Scientist: The target is a DNA-binding protein from Actinomycetes.

Target sequence: MPQGPADGFVEAVLVVVADIPPGRVATYGDIAALLGSRGARAVGQVMARYGADSPWWRVVRAGGRPPAGHAERARQHYDAEGTPLRASADEDGYRIELAACRWRA

Starting binder: MRELSEPEARVALYRAKRAGGGELADEFRAIFRKPVSTSDLNRLVRLYETDRDAFRAALRELARR

A model of the two together, with the target as the first chain:
């Protein structure tokens, strides 16, 4: 476990992420803004190290890009949950339609 | 009660918002969108637990800043 217990950031990220409903998403920046001064990169580090048992696919990059390096795995979850997607020409092949499913705390 | 870190206090306030059924939703969102000192966040958390009228007043005041 990282040095999260002293200030609780890791646990706070995981608590918020666990609460994102199926079919909805938040950006790394959305989570970071809710929790204060740490940025989207810090949230991403928590998700990479501790997020495997969380609904990690519901945390997405700016512009609706799926989690880096995991677009195919995440797609399976989005299809199962009915998360609105649109086709994209980039290497991910799709984007999450944030306007239709962005979750705000 | 020990002083909470900023992320701990913010998640406590997030939970309070969810429990409140929409009461003061705009004020909570204003707090979630801006810098607020850890001392002020902890004061809000403590008031939520001990004095809901004072909590509502403090939340409104901090939301307006």
């Amino acid at each position: 476990m990282p040095q999260g217990p002293a200030d609780g950031f890791v646990e706070a990220v995981l608590v918020v992420v666990a609460d994102i409903p199926p079919g909805r998403v938040a950006t790394y920046g959305d989570i970071a803004a809710l929790l204060g001064s740490r940025g989207a990169r810090a949230v991403g580090q928590v998700m990479a190290r501790y997020g495997a048992d969380s609904p990690w696919w519901r945390v997405v990059r700016a512009g609706g890009r799926p989690p880096a390096g995991h677009a195919e795995r995440a797609r399976q979850h989005y299809d199962a949950e009915g998360t609105p997607l649109r086709a994209s020409a980039d290497e991910d092949g799709y984007r999450i339609e944030l306007a239709a499913c962005r979750w705000r705390a | 009660m020990r002083e909470l870190s900023e992320p701990e206090a913010r998640v406590a306030l997030y939970r309070a918002k969810r429990a409140g059924g929409g009461e003061l939703a705009d004020e909570f969102r204003a707090i979630f969108r801006k810098p607020v000192s850890t001392s002020d966040l902890n004061r809000l958390v403590r008031l939520y637990e001990t004095d809901r009228d004072a909590f509502r007043a403090a939340l409104r005041e901090l939301a307006r800043r």

Colleague: Every structure and effect on binding here is a computed estimate, not a measurement.

Scientist: What does Ser5Lys/Glu8Asp/Tyr14Arg/Lys17Ala do to the binder?

Colleague: Ser5 hydrogen-bonds to the target's Asp7 backbone, while Glu8 and Lys17 make only glancing contact. Tyr14 hydrogen-bonds to target Asp19 and rests against Trp103 and Ala105. The candidate comes out far behind in the prediction, with no reliable placement. Arginine may suit that partly nonpolar patch poorly, though its effect is not isolated.

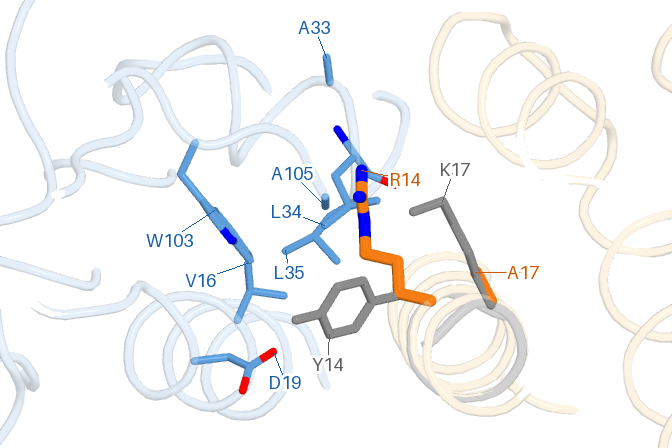
Tyr14Arg/Lys17Ala overlaid on the earlier pose near target Asp19, Trp103 and Ala105, with old side chains gray, new ones orange and target residues blue. Here and below, any dashes link polar atoms that lie close in one sampled model; the text counts only contacts that most of the models share.

Scientist: How about Glu6Arg/Pro7Ala/Tyr14Phe/Gly22Arg, which also changes that tyrosine?

Colleague: Glu6 touches target Gly36, Pro7 touches target Phe9, and Gly22, in a loop, has no lasting contact. Computed binding goes down sharply, and the pose is uncertain. Losing the tyrosine hydroxyl, a likely partner for target Asp19, may contribute.

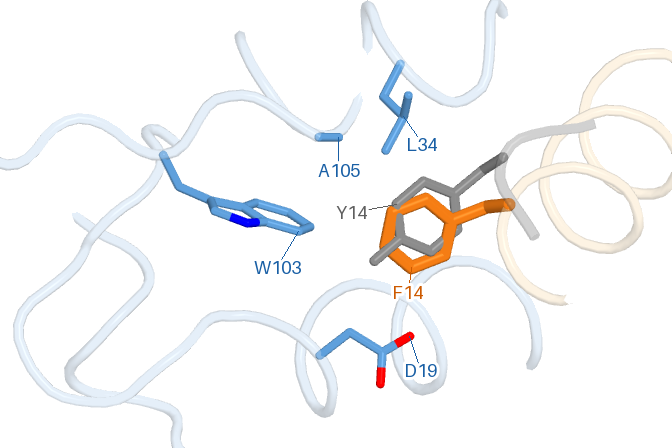
Tyr14Phe beside target Asp19, Leu34, Trp103 and Ala105.

Scientist: And Glu6Ile/Pro7Ile/Arg10Lys/Arg18Ala?

Colleague: Along the same first helix as Glu6 and Pro7, Arg10 lies against target Leu35 and Gly36, and Arg18 forms a salt bridge with target Asp19. The set is predicted to be strongly deleterious. No dependable complex emerges, perhaps partly because alanine cannot keep that charge pair.

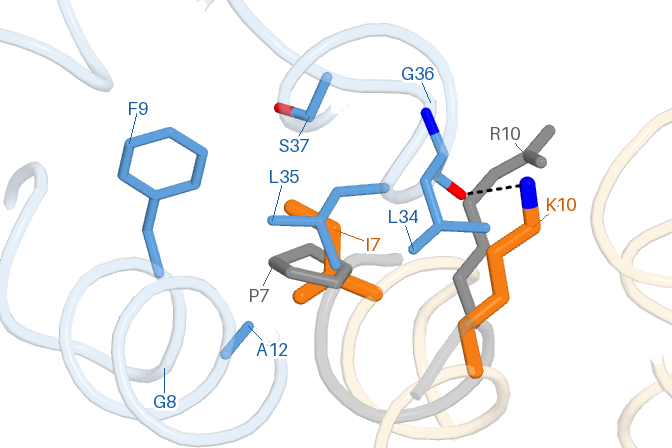
Pro7Ile/Arg10Lys near target Phe9, Leu35 and Gly36.

Scientist: What happens with Pro7Phe/Lys17Asn?

Colleague: Pro7 meets target Phe9, and Lys17 grazes target Ala105. Replacing them together is computed to be highly unfavorable. The binder has no settled position, so the contacts offer no explanation.

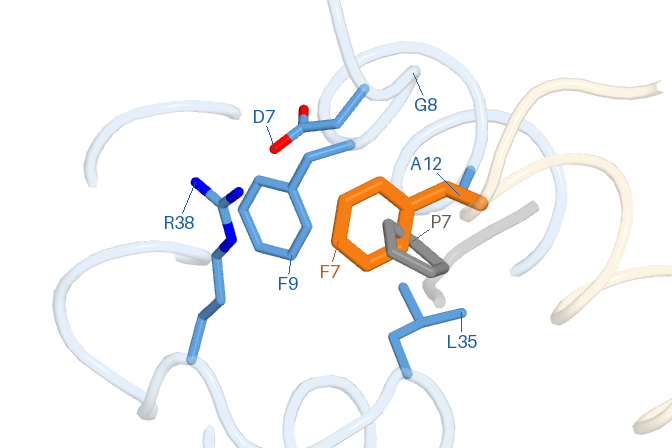
Pro7Phe near target Phe9, Ala12 and Leu35.

Scientist: What about Ser5Lys/Pro7Trp/Arg18Asn?

Colleague: The original residues contact target Asp7, Phe9 and Asp19, respectively. This candidate comes out behind in the prediction. Its placement is unclear, but the missing salt bridge is again a possible cost.

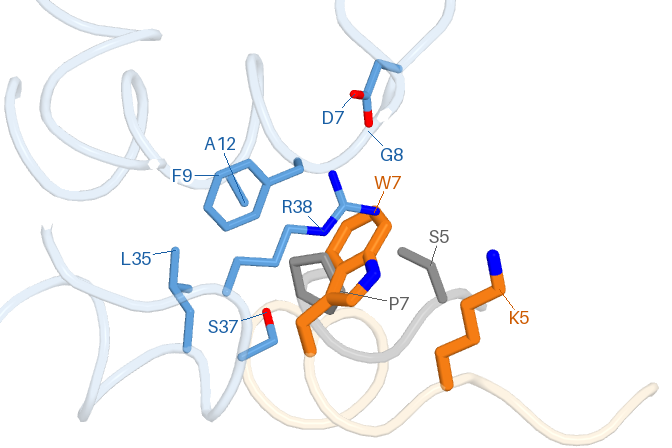
Ser5Lys/Pro7Trp near target Asp7, Phe9 and Leu35.

Scientist: How does Pro7Phe/Val11Ala/Arg15Ser/Glu49Tyr fare?

Colleague: Pro7 sits on target Phe9, Val11 brushes target Ala12, Val15, Val16 and Leu35, and Arg15 grazes target Val15. Glu49, in the third helix, has no steady partner. Computed binding goes up, making this the best design so far.

Phe7 spreads across target Gly8, Phe9, Ala12, Leu35 and Ser37. Ala11 just reaches target Leu35, while Ser15 and Tyr49 hold no contacts. Tyr14 gains target Val15 and Val16 but loses Trp103, and Ser5 releases target Asp7. The phenyl ring plausibly suits this largely nonpolar patch, but the same ring fares badly alongside Lys17Asn, so context seems to matter. Perhaps the smaller Ala11, one turn away, makes room.

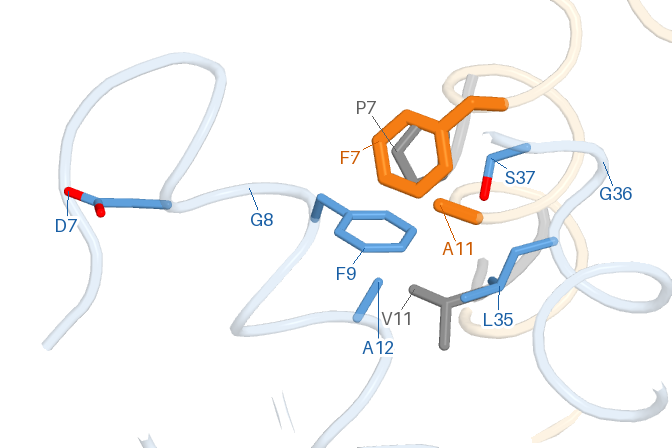
Pro7Phe/Val11Ala near target Phe9, Ala12 and Leu35.

Scientist: From that design, what does Glu6Pro/Phe7Ala/Tyr14Arg/Gly21Phe do?

Colleague: Glu6 touches target Gly36, Phe7 covers the patch around target Phe9, and Tyr14 contacts target Val15, Val16, Leu34 and Asp19. Gly21 has no stable contact. The combination is expected to hurt badly, and yields no trustworthy pose. Removing both rings probably sacrifices nonpolar packing.

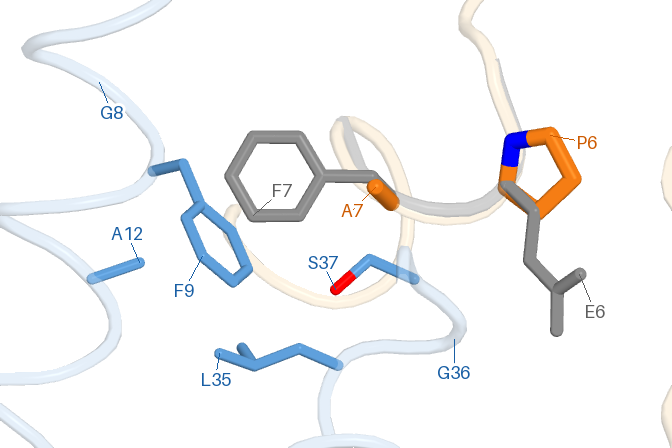
Glu6Pro/Phe7Ala overlaid on the earlier pose near target Phe9, Leu35 and Gly36.

Scientist: And Tyr14Val/Lys17Asn/Ser37Ala?

Colleague: Tyr14 has those same partners, Lys17 at this stage hydrogen-bonds to the target's Ala105 backbone, and loop residue Ser37 has no steady contact. The candidate comes out far ahead in the prediction and becomes the best design so far.

Val14 nestles against target Val16 and Trp103, Asn17 keeps the backbone bond, and Ala37 stays unengaged. Ser5 regains its bond to target Asp7, Glu8 meets target Gly8, and Phe7 trades target Gly8 and Ala12 for Asp7. A compact valine may let the helix seat better, though it cannot be credited alone. The tyrosine's hydrogen bond appears dispensable here.

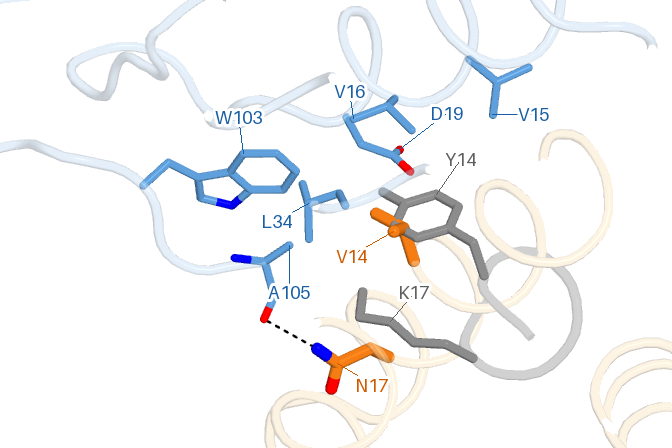
Tyr14Val/Lys17Asn near target Val16, Trp103 and Ala105.

Scientist: What follows from adding Glu6Pro/Asn17His/Arg18Pro/Arg29Pro?

Colleague: Asn17 bonds to target Ala105 and Arg18 leans on target Asp19, while Glu6 and Arg29 only skim the target. Computed binding goes down steeply, leaving no clear arrangement. The prolines all fall in helices, where they may disrupt backbone hydrogen bonding.

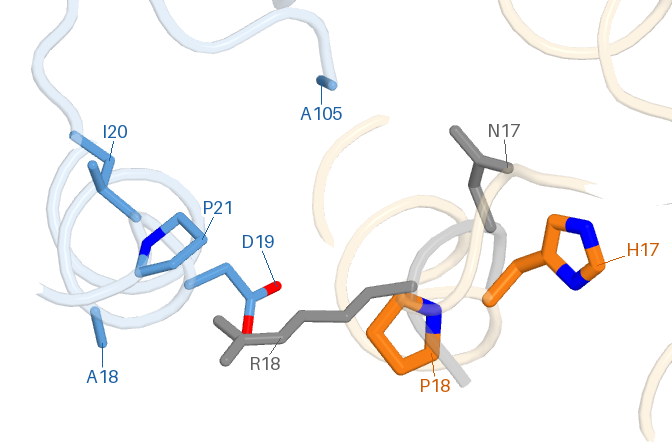
Asn17His/Arg18Pro overlaid on the earlier pose near target Asp19 and Ala105.

Scientist: What about Arg18Lys/Ser39Glu?

Colleague: Arg18 touches target Asp19 without a salt bridge in this design, and Ser39, in the third helix, has no regular partner. The pair is predicted to be beneficial and joins the best design so far. Lys18 forms both a salt bridge with target Asp19 and a hydrogen bond to its backbone. Since Glu39 makes no steady contact, lysine's fit is the likelier cause.

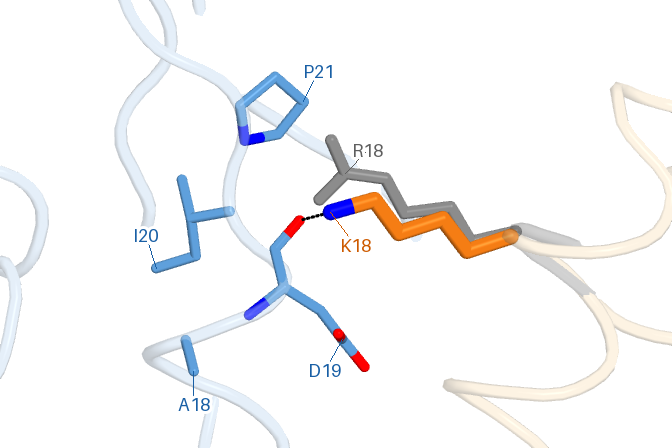
Arg18Lys near target Ala18, Asp19, Ile20 and Pro21.

Scientist: How does Phe7His/Arg10Trp/Lys18Arg compare with that?

Colleague: Phe7 contacts target Asp7, Phe9, Leu35 and Arg38, Arg10 rests on target Leu35, and Lys18 holds target Asp19. The change is computed to be very unfavorable, with no convincing pose. Histidine may be too polar or tryptophan too bulky, and arginine may forfeit lysine's bonds.

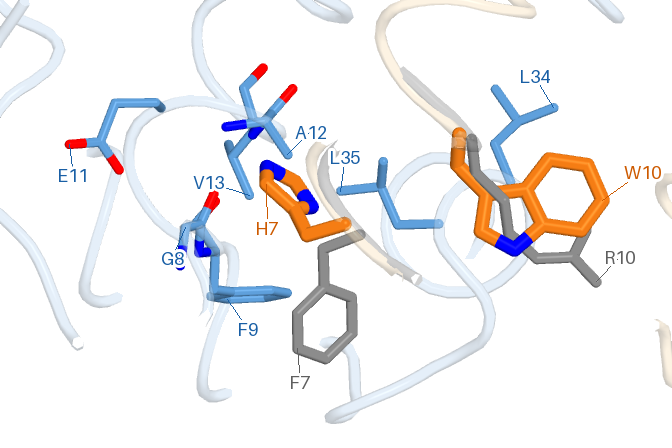
Phe7His/Arg10Trp overlaid on the earlier pose near target Phe9, Ala12 and Leu35.

Scientist: And Glu6Trp/Phe7Leu/Glu8Asp?

Colleague: Flanking Phe7 and its patch, Glu6 brushes target Leu35 and Gly36, and Glu8 touches target Gly8. In the prediction, this comes out far behind and cannot be placed reliably. Leucine may not replace the ring's broad face, although either neighboring substitution could be responsible.

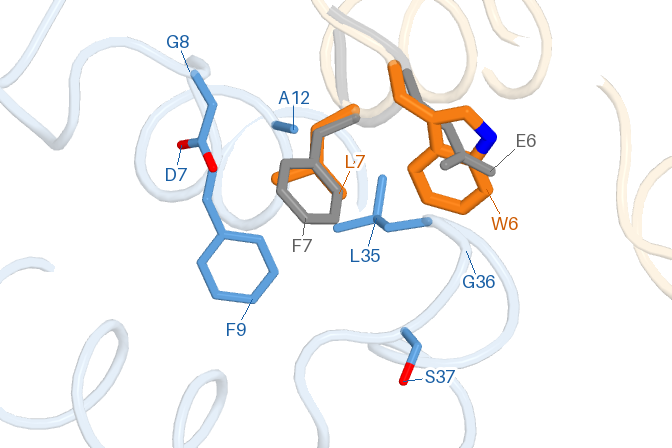
Glu6Trp/Phe7Leu overlaid on the earlier pose near target Phe9, Leu35 and Gly36.

Scientist: What does Glu6Arg/Asn17Tyr/Lys18Arg/Glu39Ser do?

Colleague: Asn17 and Lys18 bond to target Ala105 and Asp19, respectively, whereas Glu6 and Glu39 make little or no contact. These substitutions are expected to hurt greatly. The complex is unresolved, possibly because larger side chains at binder positions 17 and 18 misalign those bonds.

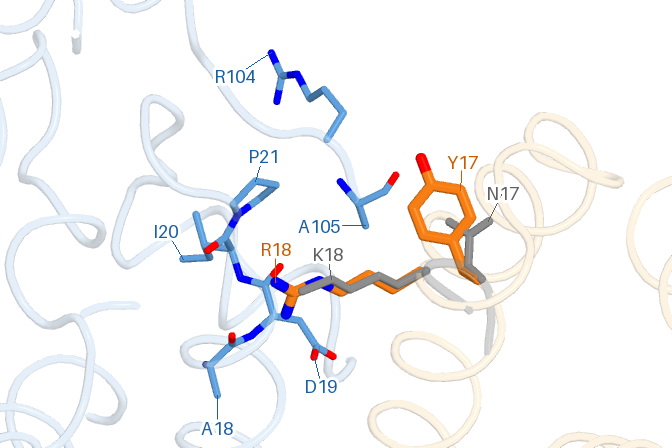
Asn17Tyr/Lys18Arg overlaid on the earlier pose near target Asp19, Arg104 and Ala105.

Scientist: How about Glu6Asp/Lys18Glu?

Colleague: Glu6 skims target Leu35 and Gly36, and Lys18 pairs with target Asp19. Computed binding goes far down, without a dependable pose. The charge reversal probably turns attraction to that aspartate into repulsion.

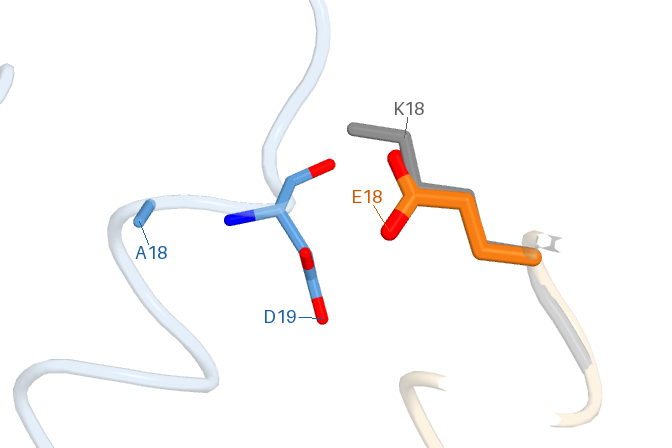
Lys18Glu overlaid on the earlier pose beside target Ala18 and Asp19.

Scientist: What happens with Ala11Glu/Ser15Gly/Lys18His?

Colleague: By now, Ala11 sits against target Ala12 and Val15, and Ser15 joins Lys18 in hydrogen-bonding to target Asp19. The candidate is predicted to be severely deleterious, and its position is uncertain. Glutamate would bring charge to a nonpolar spot, glycine may loosen the helix, and mostly neutral histidine is a poor salt-bridge partner.

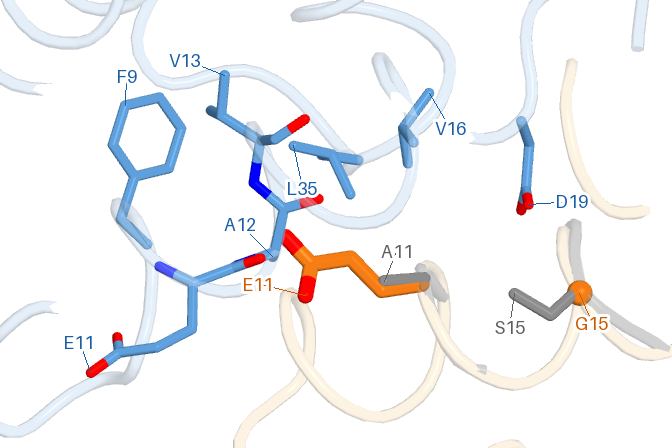
Ala11Glu/Ser15Gly overlaid on the earlier pose near target Ala12, Val16 and Asp19.

Scientist: And Glu6His/Phe7Glu/Asn17Asp/Phe32Tyr?

Colleague: Glu6 is peripheral, Phe7 covers target Phe9 and Leu35, and Asn17 bonds to target Ala105. Phe32, in the second helix, lies against target Leu34 and Ala105. This comes out far behind in the prediction, with no firm placement. Putting a charge on the nonpolar patch is a plausible cause, among several.

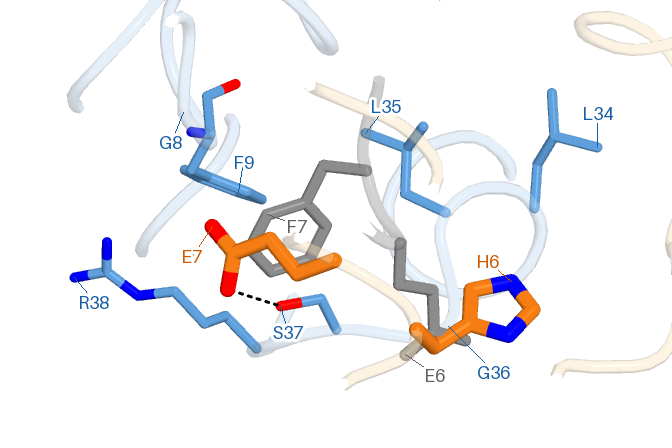
Glu6His/Phe7Glu near target Phe9, Leu35 and Arg38.

Scientist: Which design is best overall?

Colleague: It carries Pro7Phe/Val11Ala/Tyr14Val/Arg15Ser/Lys17Asn/Arg18Lys/Ser37Ala/Ser39Glu/Glu49Tyr. It comes out far ahead of the start in the prediction, with a confidently modelled interface.

Final binder: MRELSEFEARAALVSANKAGGGELADEFRAIFRKPVATEDLNRLVRLYYTDRDAFRAALRELARR

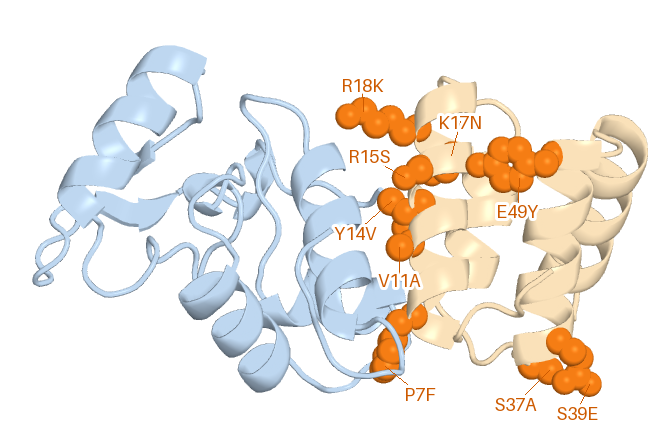
The whole final complex, with the target pale blue, the binder pale orange and side chains that differ from the start as orange spheres.

Scientist: So what does this target want from a binder?

Colleague: The predictions favor a helix that combines nonpolar packing with polar anchors. They prefer phenylalanine at binder position 7, against target Phe9 and Leu35, together with small nonpolar residues: Ala11 against target Ala12 and Val15, and Val14 against target Val16 and Trp103. Binder Glu8, Arg10 and Phe32 add packing on target Gly8, Leu35 and Leu34, respectively.

For the anchors, they favor Lys18, supported by Ser15, facing target Asp19, with the short polar Ser5 and Asn17 bonding to the target backbone at Asp7 and Ala105.

They disfavor candidates with acidic residues at binder positions 7, 11 or 18, arginine at 14, new prolines in the helices, or Phe7 replaced. Because the substitutions come in groups, these preferences are best read as a combination that may not transfer one residue at a time.